Design review: a minibinder for tryptophan synthase from Geovibrionaceae

Target sequence: MKGFYIVGGYPDREKFRECLFAVAENGFEFIEIGIPFSEPVADGPVISEAIHKAVANGVNIAEIMNDVREMKEKYPEIKAIVMTYANIINGYGEKAFSEAFGDILDGVIIPDVPTRMHFWMQERGLIIPIVPFVTPISRPLDIEDLKSVKTPFIYYISIMGVTGSDTKSSGADNGVLAGQLTGNPVITGFGIRTPQDAKNALDSTGGFVIGTEAVKRQGEPAELINYIEQFASL

Starting binder, 84 residues: NAIKELIKLLEKFAKKSLKNGKKEDAAFFNALIALLEDSDISDEAIEKKLKKRFKRLKKFPDDDEDSLEDLQAILIALMILIFH

Predicted complex (target, then binder):
Amino acid sequence: MKGFYIVGGYPDREKFRECLFAVAENGFEFIEIGIPFSEPVADGPVISEAIHKAVANGVNIAEIMNDVREMKEKYPEIKAIVMTYANIINGYGEKAFSEAFGDILDGVIIPDVPTRMHFWMQERGLIIPIVPFVTPISRPLDIEDLKSVKTPFIYYISIMGVTGSDTKSSGADNGVLAGQLTGNPVITGFGIRTPQDAKNALDSTGGFVIGTEAVKRQGEPAELINYIEQFASL
Amino acid sequence: NAIKELIKLLEKFAKKSLKNGKKEDAAFFNALIALLEDSDISDEAIEKKLKKRFKRLKKFPDDDEDSLEDLQAILIALMILIFH
């Protein structure tokens, strides 16, 4: 399962749209969209700068979601996932967020909410599937409990599975175990820069996402297009 | 700075994991420490974000297993975002 992360409305709406449609046109299975909002959150320096610039340009979530809707109308097979934080969803209202975007979004990633706390947001009316995390220190029983979770994929956090060496780690076992026990696709997004890094992730858990390297090229959509084409045949 | 405080917190988790016989958990936390030590995180805005999150992390009690699991999950997710 192959996908990319880009920042919504960055560097401007037209270039964001070019990047968005390019990912879909190349037949990738999903796209993650960072919502540029007034409160910067714990993003790396590249993504944080992109979010700051998009906010300064006055981009808004309704425009981003209209662009995503148009992209999905043309490419109905691609999954659209938003990455955001609890306070942004809480501020919108979980029910209101689901009513506004539930027909567009296949999932949300909420990095500052532990998986065991997702039900509290769901009780408040968040019906969009929430992507669970699995880590090398996740307990087998907690992984097994994810079998009942509706999600487009499981996000596996591995710092060792894509180092560019044949070194094995215990973390690879939990990523493989998550796929076997749940039947869900499993992706990893850590340190993937090259087609070989992506191939290693595919051979390990069966999925990847590229964030920072995609966002670096988002300012020049032709550069992003050239970059993502290297991964299309994997 | 906030990176040094994060490393100290990860060292505390690694030591607690070893005390509880969880050698693989300790190895994972030590790998996160090594990643932070090798990174060049100099953006002032990123430093402020980490400092804000660290205040929340310091408020979690470390003698309650559910609170410790929540703290670890948030920390791991925040590190994904730094190196994503």
């Amino acid at each position: 399962m192959k996908g990319f992360y880009i920042v919504g409305g960055y560097p401007d709406r037209e270039k964001f749209r070019e990047c968005l449609f390019a990912v879909a046109e190349n037949g990738f299975e999903f796209i993650e969209i960072g919502i540029p909002f007034s409160e910067p959150v714990a993003d790396g320096p590249v993504i944080s700068e992109a979010i700051h610039k998009a906010v300064a340009n006055g981009v808004n979530i309704a425009e981003i979601m209209n662009d995503v809707r148009e992209m999905k109308e043309k490419y109905p097979e691609i999954k659209a996932i938003v990455m955001t934080y609890a306070n942004i969803i809480n501020g919108y209202g979980e029910k209101a967020f689901s009513e506004a975007f539930g027909d567009i979004l296949d999932g949300v990633i909420i990095p500052d909410v532990p998986t065991r706390m997702h039900f509290w947001m769901q009780e408040r009316g968040l019906i969009i599937p929430i992507v669970p995390f699995v880590t090398p220190i996740s307990r087998p029983l907690d992984i097994e409990d994810l079998k009942s979770v509706k999600t487009p994929f499981i996000y596996y956090i591995s710092i060792m599975g894509v180092t560019g060496s044949d070194t094995k780690s215990s973390g690879a076992d939990n990523g493989v175990l998550a796929g076997q026990l749940t039947g869900n696709p499993v992706i990893t997004g850590f340190g993937i820069r090259t087609p070989q890094d992506a191939k290693n992730a595919l051979d390990s858990t069966g999925g990847f996402v590229i964030g920072t390297e995609a966002v670096k090229r988002q300012g020049e959509p032709a550069e992003l297009i050239n970059y993502i084409e290297q991964f299309a045949s994997l | 700075n906030a990176i040094k405080e994060l490393i100290k917190l990860l060292e505390k988790f690694a030591k607690k994991s070893l005390k509880n016989g969880k050698k693989e958990d300790a190895a994972f936390f030590n790998a996160l420490i090594a990643l932070l030590e090798d990174s060049d995180i100099s953006d002032e805005a990123i430093e402020k974000k980490l400092k804000k999150r660290f205040k929340r992390l310091k408020k979690f009690p470390d003698d309650d297993e559910d609170s410790l699991e929540d703290l670890q999950a948030i920390l791991i997710a925040l590190m994904i975002l730094i190196f994503h």

All structures and effects here come from comparing computed models of the interface, and none is measured.

1. The F28L/K52G candidate is predicted to bind about as well as the starting design. In the binder's second helix, Leu28 keeps the contacts Phe28 has with target Pro136 and Ile159 but loses Ile137. Gly52, in the third helix, gives up a salt bridge to target Glu39. The pose shifts and binder Gln72 gains hydrogen bonds to target Thr135 and Ser138, which may offset the losses. The starting design remains the parent sequence.

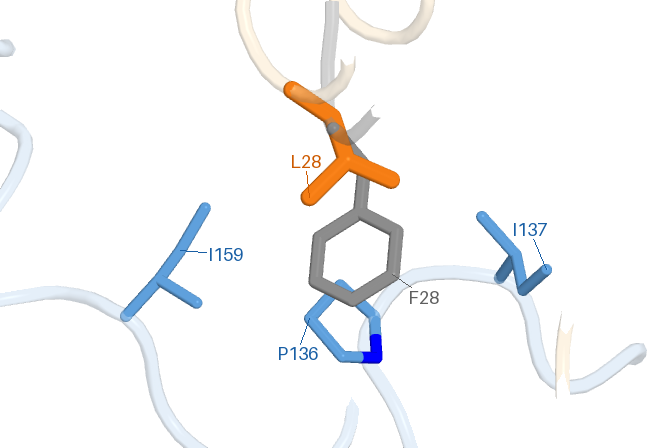
F28L beside target Pro136, Ile137 and Ile159, with the old side chain gray, the new one orange and target residues blue. These views use one predicted model apiece and draw its polar contacts as dashes; a bond that most other predictions lack is treated as absent in the text.

2. K49R/R53F/F83G falls far below the parent sequence in predicted binding and is dropped. No reliable complex emerges, so only the old contacts can guide us. Binder Lys49 lies along target Pro40 to Ala42, Arg53 pairs with target Asp112, and Phe83 rests against target Phe190. Phenylalanine cannot form the salt bridge, and glycine removes hydrophobic surface and may loosen the fourth helix.

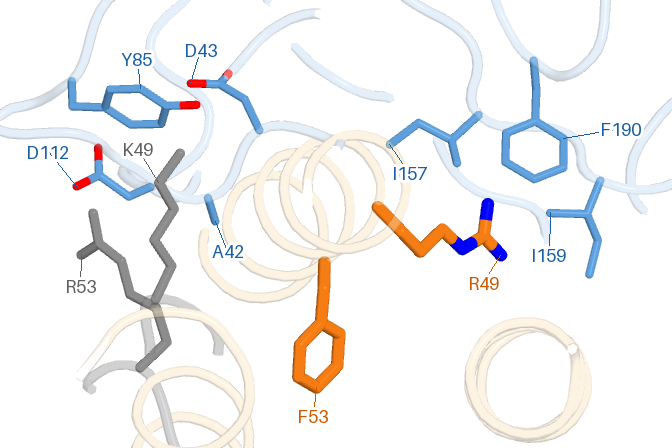
K49R and R53F, laid onto the earlier pose, with target residues including Ala42, Asp43, Tyr85 and Asp112.

3. After R53I/E69S/M79K, the binder is predicted to bind far more loosely. Again the model finds no dependable pose. Ile53 cannot pair with target Asp112, while Ser69 removes a charge that sat unfavorably near target Asp142. Binder Met79 only grazes target Phe190, but lysine there would bring a charge toward a hydrophobic surface, a plausible cost. The parent sequence stands.

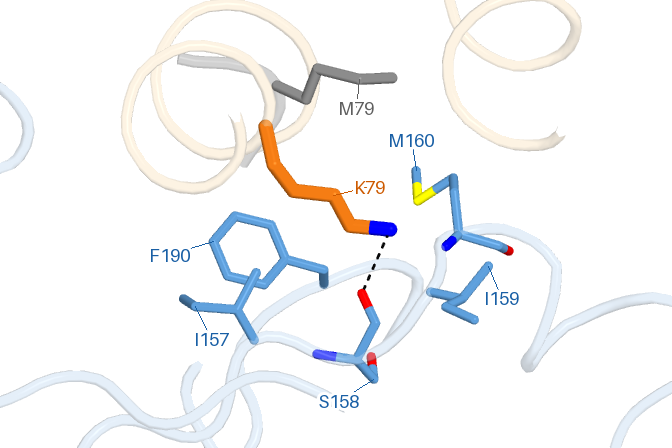
M79K near target Ile157, Ile159, Met160 and Phe190.

4. E69Q/I80F strengthens the predicted interaction and becomes the parent sequence. Both sites are in the binder's fourth helix. Neutral Gln69 avoids the repulsion from target Asp142 and lies against target Arg116. Where Ile80 touches target Phe133, Tyr155 and Ile157, Phe80 trades Ile157 for Ala42, Met83, Pro111 and Phe190, suggesting that the ring fills this hydrophobic pocket better. The gain belongs to the pair, and comes despite a pose shift that breaks the salt bridges of binder Lys52 and Arg53.

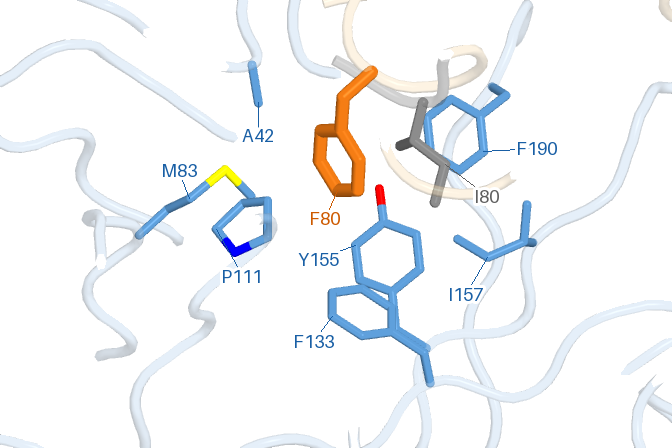
I80F among target Ala42, Met83, Pro111, Phe133, Tyr155, Ile157 and Phe190.

5. Q69M/A73S weakens modelled binding and is not kept. Binder Met69 meets target Arg116 as glutamine does, and Ser73, like alanine, just brushes target Pro114. Elsewhere, binder Phe83 loses a backbone hydrogen bond to target Thr212, but Arg53 and Leu81 gain hydrogen bonds. The contacts offer no clear explanation.

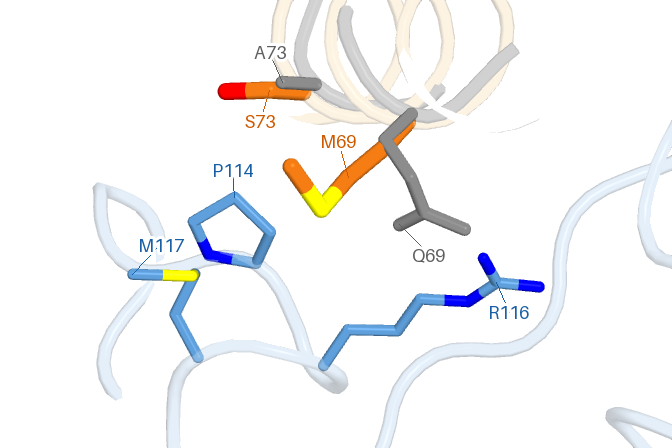
Q69M and A73S beside target Pro114, Arg116 and Met117.

6. With F60I/I76R, predicted affinity drops sharply, and the parent sequence stays. The candidate has no trustworthy pose. Phe60 sits in a binder loop without lasting target contact, whereas Ile76 nestles against target Phe133, Thr135 and Ile157. Burying arginine in that largely nonpolar patch is the likelier problem, though an effect of Ile60 on the binder's fold cannot be excluded.

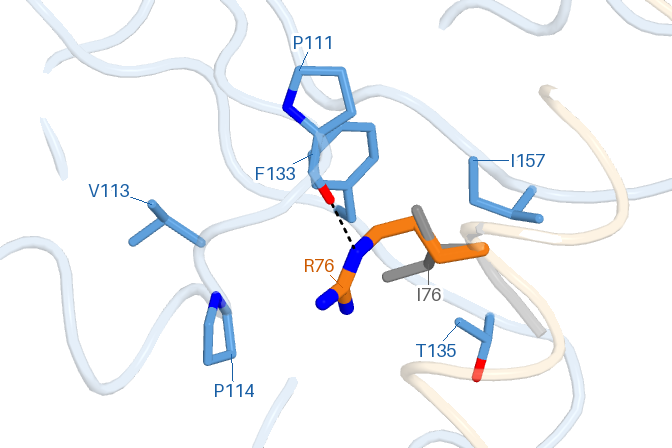
I76R among target Pro111, Val113, Pro114, Phe133, Thr135 and Ile157.

7. For K23R/A27W/Q69Y, the predicted verdict is a weaker binder, so it is set aside. Binder position 23 stays clear of the target, and Trp27 only skims target Thr163. Tyr69 leaves target Arg116 for Ile137, Ser138, Arg139 and Asp142, hydrogen bonding to Ser138. The pose shifts, however, and binder Leu71 loses target Ile137 while Gln72 loses its hydrogen bond to target Thr135. The tyrosine may win its contacts at its neighbors' expense.

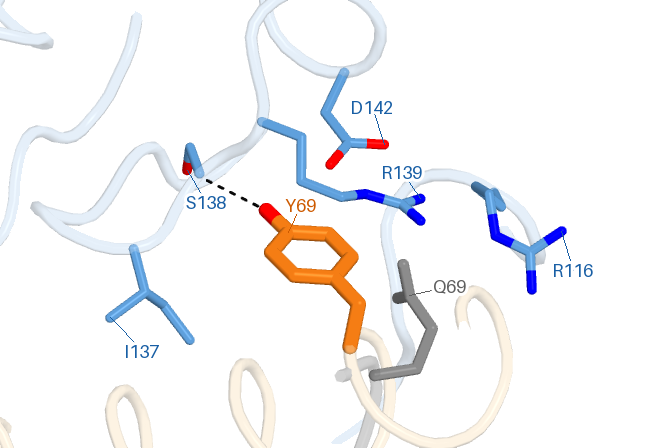
Q69Y with target Arg116, Ile137, Ser138, Arg139 and Asp142.

8. K49R/L68R outperforms the parent sequence in the prediction and replaces it. Binder Arg49 keeps lysine's contacts with target Val41 and Ala42 and adds hydrogen bonds to the backbone of Pro40 and Val41, a task well suited to a guanidinium group. Binder Arg68, like leucine, lies against target Arg139, but also forms a salt bridge with Asp142 that may outweigh the nearby like charge. Either mutation could account for the gain.

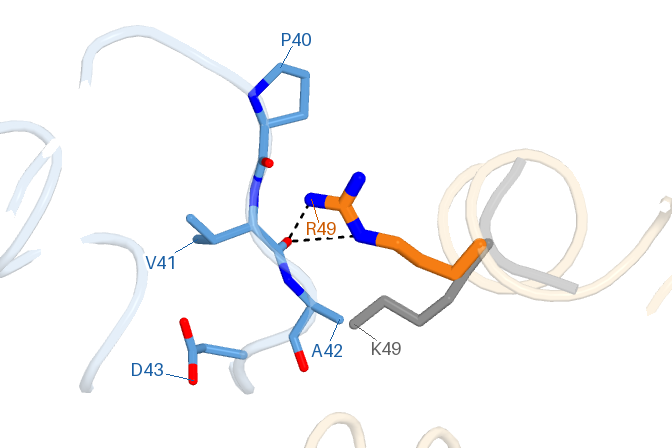
K49R alongside target Pro40, Val41, Ala42 and Asp43.

9. After S67D/M79L/F83V, the binder is expected to bind more tightly, and all three mutations carry forward. Binder position 67 has no persistent target contact before or after. Leu79 keeps methionine's contacts with target Ile157 and Phe190 and exchanges Ile159 for Val162. Val83 still meets target Phe190, without phenylalanine's contact with Gly191 or backbone hydrogen bond to Thr212. Binder Glu24 and Asp25 now reach target Ile159 and Ile137, so the more compact side chains may let the helices settle better.

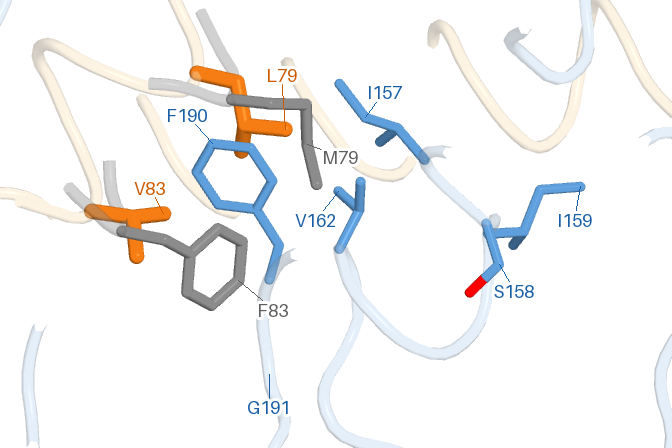
M79L and F83V near target Ile157, Ile159, Val162 and Phe190.

10. E24H/A73F greatly weakens the modelled interaction and is discarded. Binder position 24 moves from target Ile159 to Gly171. Phe73 extends alanine's contact with target Pro114 to Pro111 and Val113, yet binder Phe28 loses target Thr135 and Val162 while gaining Ile159. A ring at 73 may be too bulky for this close approach, though His24 could also contribute.

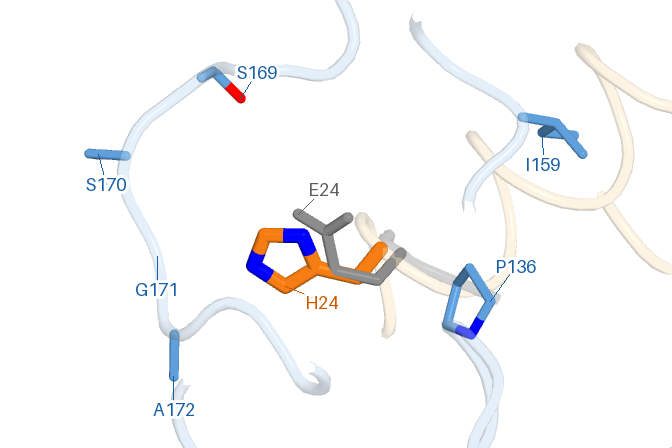
E24H with target residues including Pro136, Ile159, Ser170 and Gly171.

11. D62S/R68H reduces predicted binding, leaving the parent sequence in place. Ser62, in a binder loop, loses aspartate's salt bridge to target Arg139. His68 hydrogen bonds to target Arg139 and the Ile137 backbone, but lacks arginine's salt bridge to Asp142. The new hydrogen bonds apparently do not make up for the lost charge pairing.

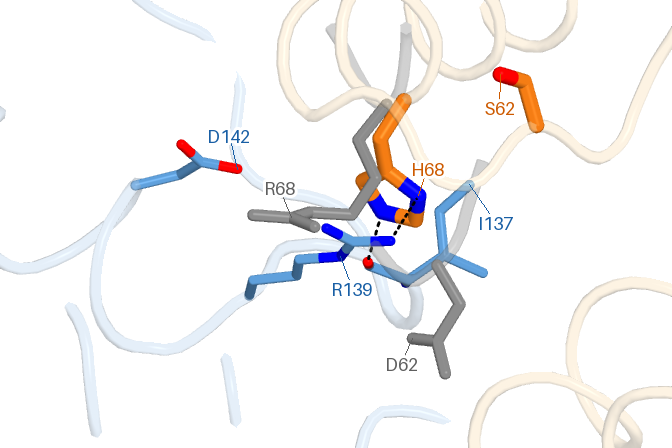
R68H and D62S near target Ile137, Arg139 and Asp142.

12. With K48R/L81M, computed affinity rises, and this candidate becomes the parent sequence. Binder Arg48 pairs with target Glu39 just as lysine does. Met81, like leucine, touches target Ala42 and makes a backbone hydrogen bond with Gly44. A finer fit is possible, but the unchanged contacts do not explain the gain.

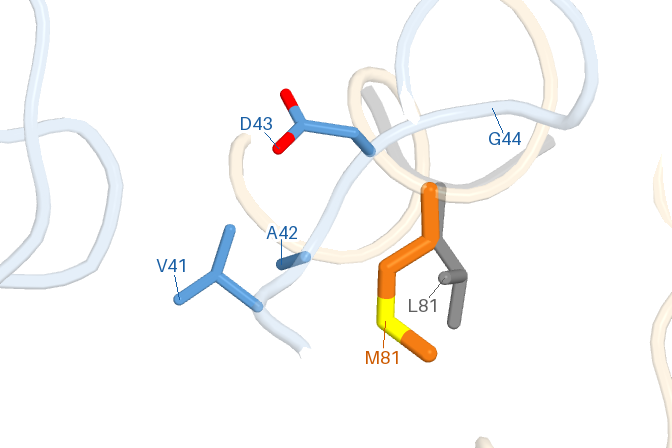
L81M beside target Val41, Ala42, Asp43 and Gly44.

13. E65G/Q69M yields a much weaker binder in the prediction and is not adopted. Gly65 removes a charge near target Asp142 and Asp145, but also loses contact with Asp142 and may destabilize the binder's fourth helix. Met69 touches target Arg116 and Asp142 without glutamine's hydrogen bond to the Arg116 backbone. The salt bridges from binder Asp62 and Arg68 disappear too, so relieving one repulsion seems to come with a wider disruption of this polar network.

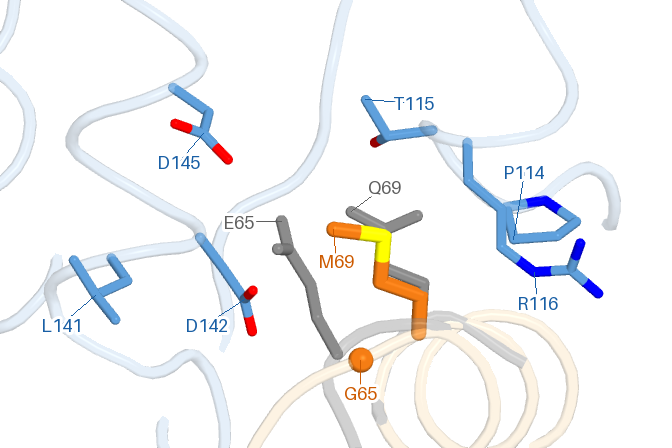
Q69M and E65G with target residues including Arg116, Asp142 and Asp145.

14. A27R/Q72L/L75A trails the parent sequence by a wide margin in predicted binding and is dropped. Binder Gln72 hydrogen bonds to target Thr135, Ser138 and the Phe133 backbone, whereas leucine offers only nonpolar contact with Thr135 and Ile137. Arg27 meets target Thr167 in place of Ile159, and Ala75 gives up a faint contact with target Ile137. Leaving Gln72's partners unsatisfied is the most plausible cost, although the mutation is not tested alone.

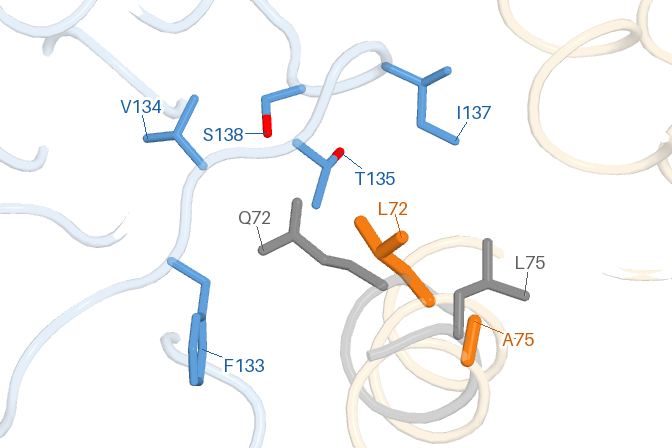
Q72L and L75A near target Phe133, Val134, Thr135, Ile137 and Ser138.

15. After F28I/H84T, the binder is predicted to bind more loosely, and the parent sequence is retained. Binder Ile28 keeps target Pro136 and Ile137 and gains Ile159, but loses Thr135 and Val162. At the binder's C-terminus, Thr84 adds hydrogen bonds to the target backbone at Gly44, Val46 and Ile47 while losing histidine's contacts with Tyr5 and Met83. Lost ring surface may matter, though the earlier candidate with Leu28 held level, so position 28 need not always be aromatic.

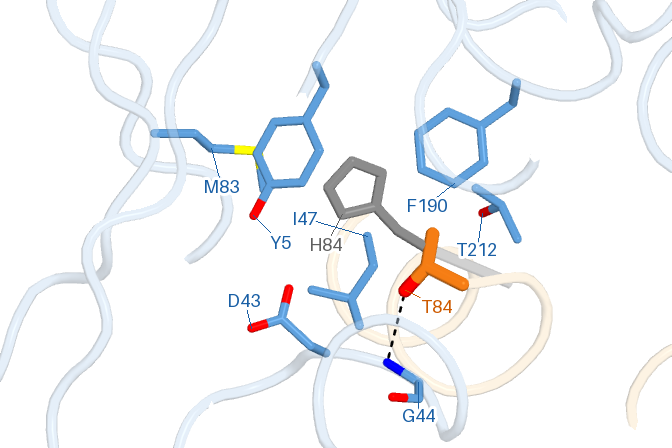
H84T with target residues including Tyr5, Gly44, Ile47, Met83 and Phe190.

16. L32W/A73F/F80N severely weakens the predicted interaction and is not kept. No credible pose is found. Larger rings replace binder Leu32, which touches target Val162, and Ala73, which touches target Pro114. Asn80 substitutes a small polar group for the ring held among target Met83, Pro111, Phe133 and Phe190. Crowding and an underfilled hydrophobic pocket could both contribute.

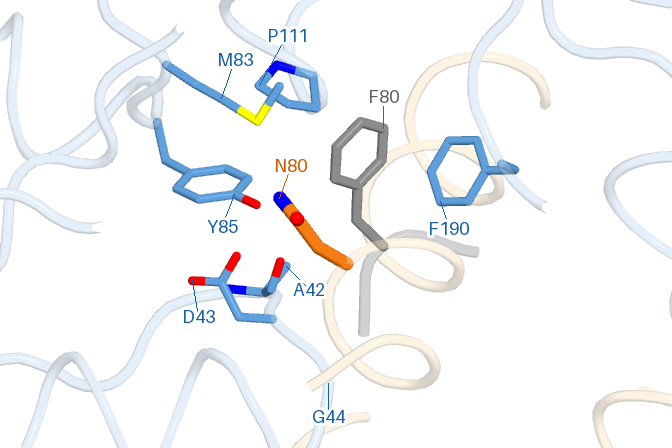
F80N, laid onto the earlier pose, with target residues including Ala42, Met83, Pro111 and Phe190.

17. R49K/L71F weakens modelled binding by a large margin, so the parent sequence stands. Binder Lys49 keeps the hydrogen bond to the target Pro40 backbone but loses Val41, while Phe71 touches target Ile137 as leucine does. Binder Gln72 loses its bond to the target Phe133 backbone, and Phe28 loses target Val162. The added bulk at 71 may disturb its neighbors, but these modest changes do not fully explain so large a drop.

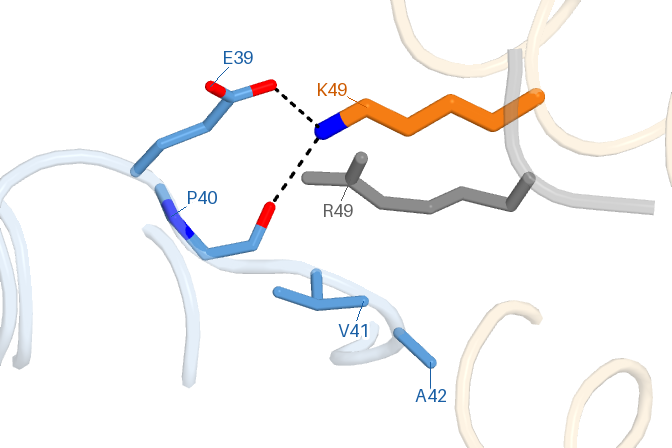
R49K alongside target Glu39, Pro40, Val41 and Ala42.

The best design is candidate 12, which carries K48R/K49R/S67D/L68R/E69Q/M79L/I80F/L81M/F83V. It is predicted to bind far better than the starting design, with a confidently modelled interface.

Final sequence: NAIKELIKLLEKFAKKSLKNGKKEDAAFFNALIALLEDSDISDEAIERRLKKRFKRLKKFPDDDEDDRQDLQAILIALLFMIVH

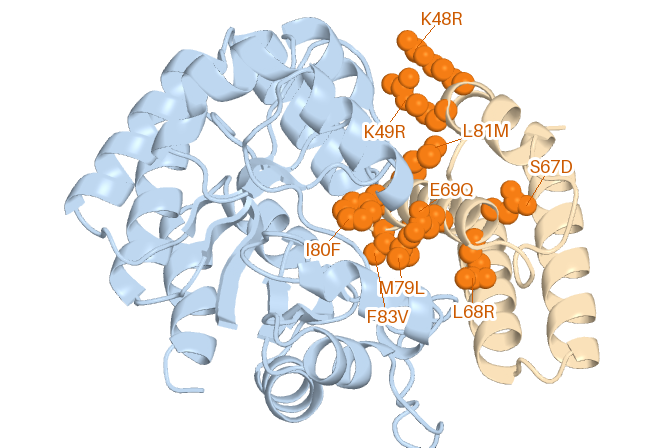
The final complex, with the target pale blue, the binder pale orange and side chains that differ from the start as orange spheres.

The predictions favor a hydrophobic face on the binder's fourth helix, though every mutation was assessed in combination with others. Phe80 occupies the pocket of target Met83, Pro111, Phe133 and Phe190, flanked by aliphatic Ile76, Leu79 and Val83. Binder Met81 meets target Ala42, His84 reaches target Tyr5 and Met83, and a small Ala73 suits the approach to target Pro114. From the second helix, Phe28 and Leu32 cover the target surface around Pro136, Ile137 and Val162.

Around that core, the models favor matched polar groups. Binder Gln72 hydrogen bonds to target Phe133, Thr135 and Ser138, while Gln69 and Asp70 engage target Arg116. Binder Asp62 pairs with target Arg139, Arg68 with target Asp142 and Arg48 with target Glu39, and Arg49 bonds to the target Pro40 backbone.

The predictions argue against charged or small polar side chains at binder positions 76, 79 and 80, extra bulk at 71 and 73, glycine at 65 or 83, methionine or tyrosine at 69, and leucine at 72. They favor keeping the existing network intact over adding contacts at one residue while its neighbors lose theirs.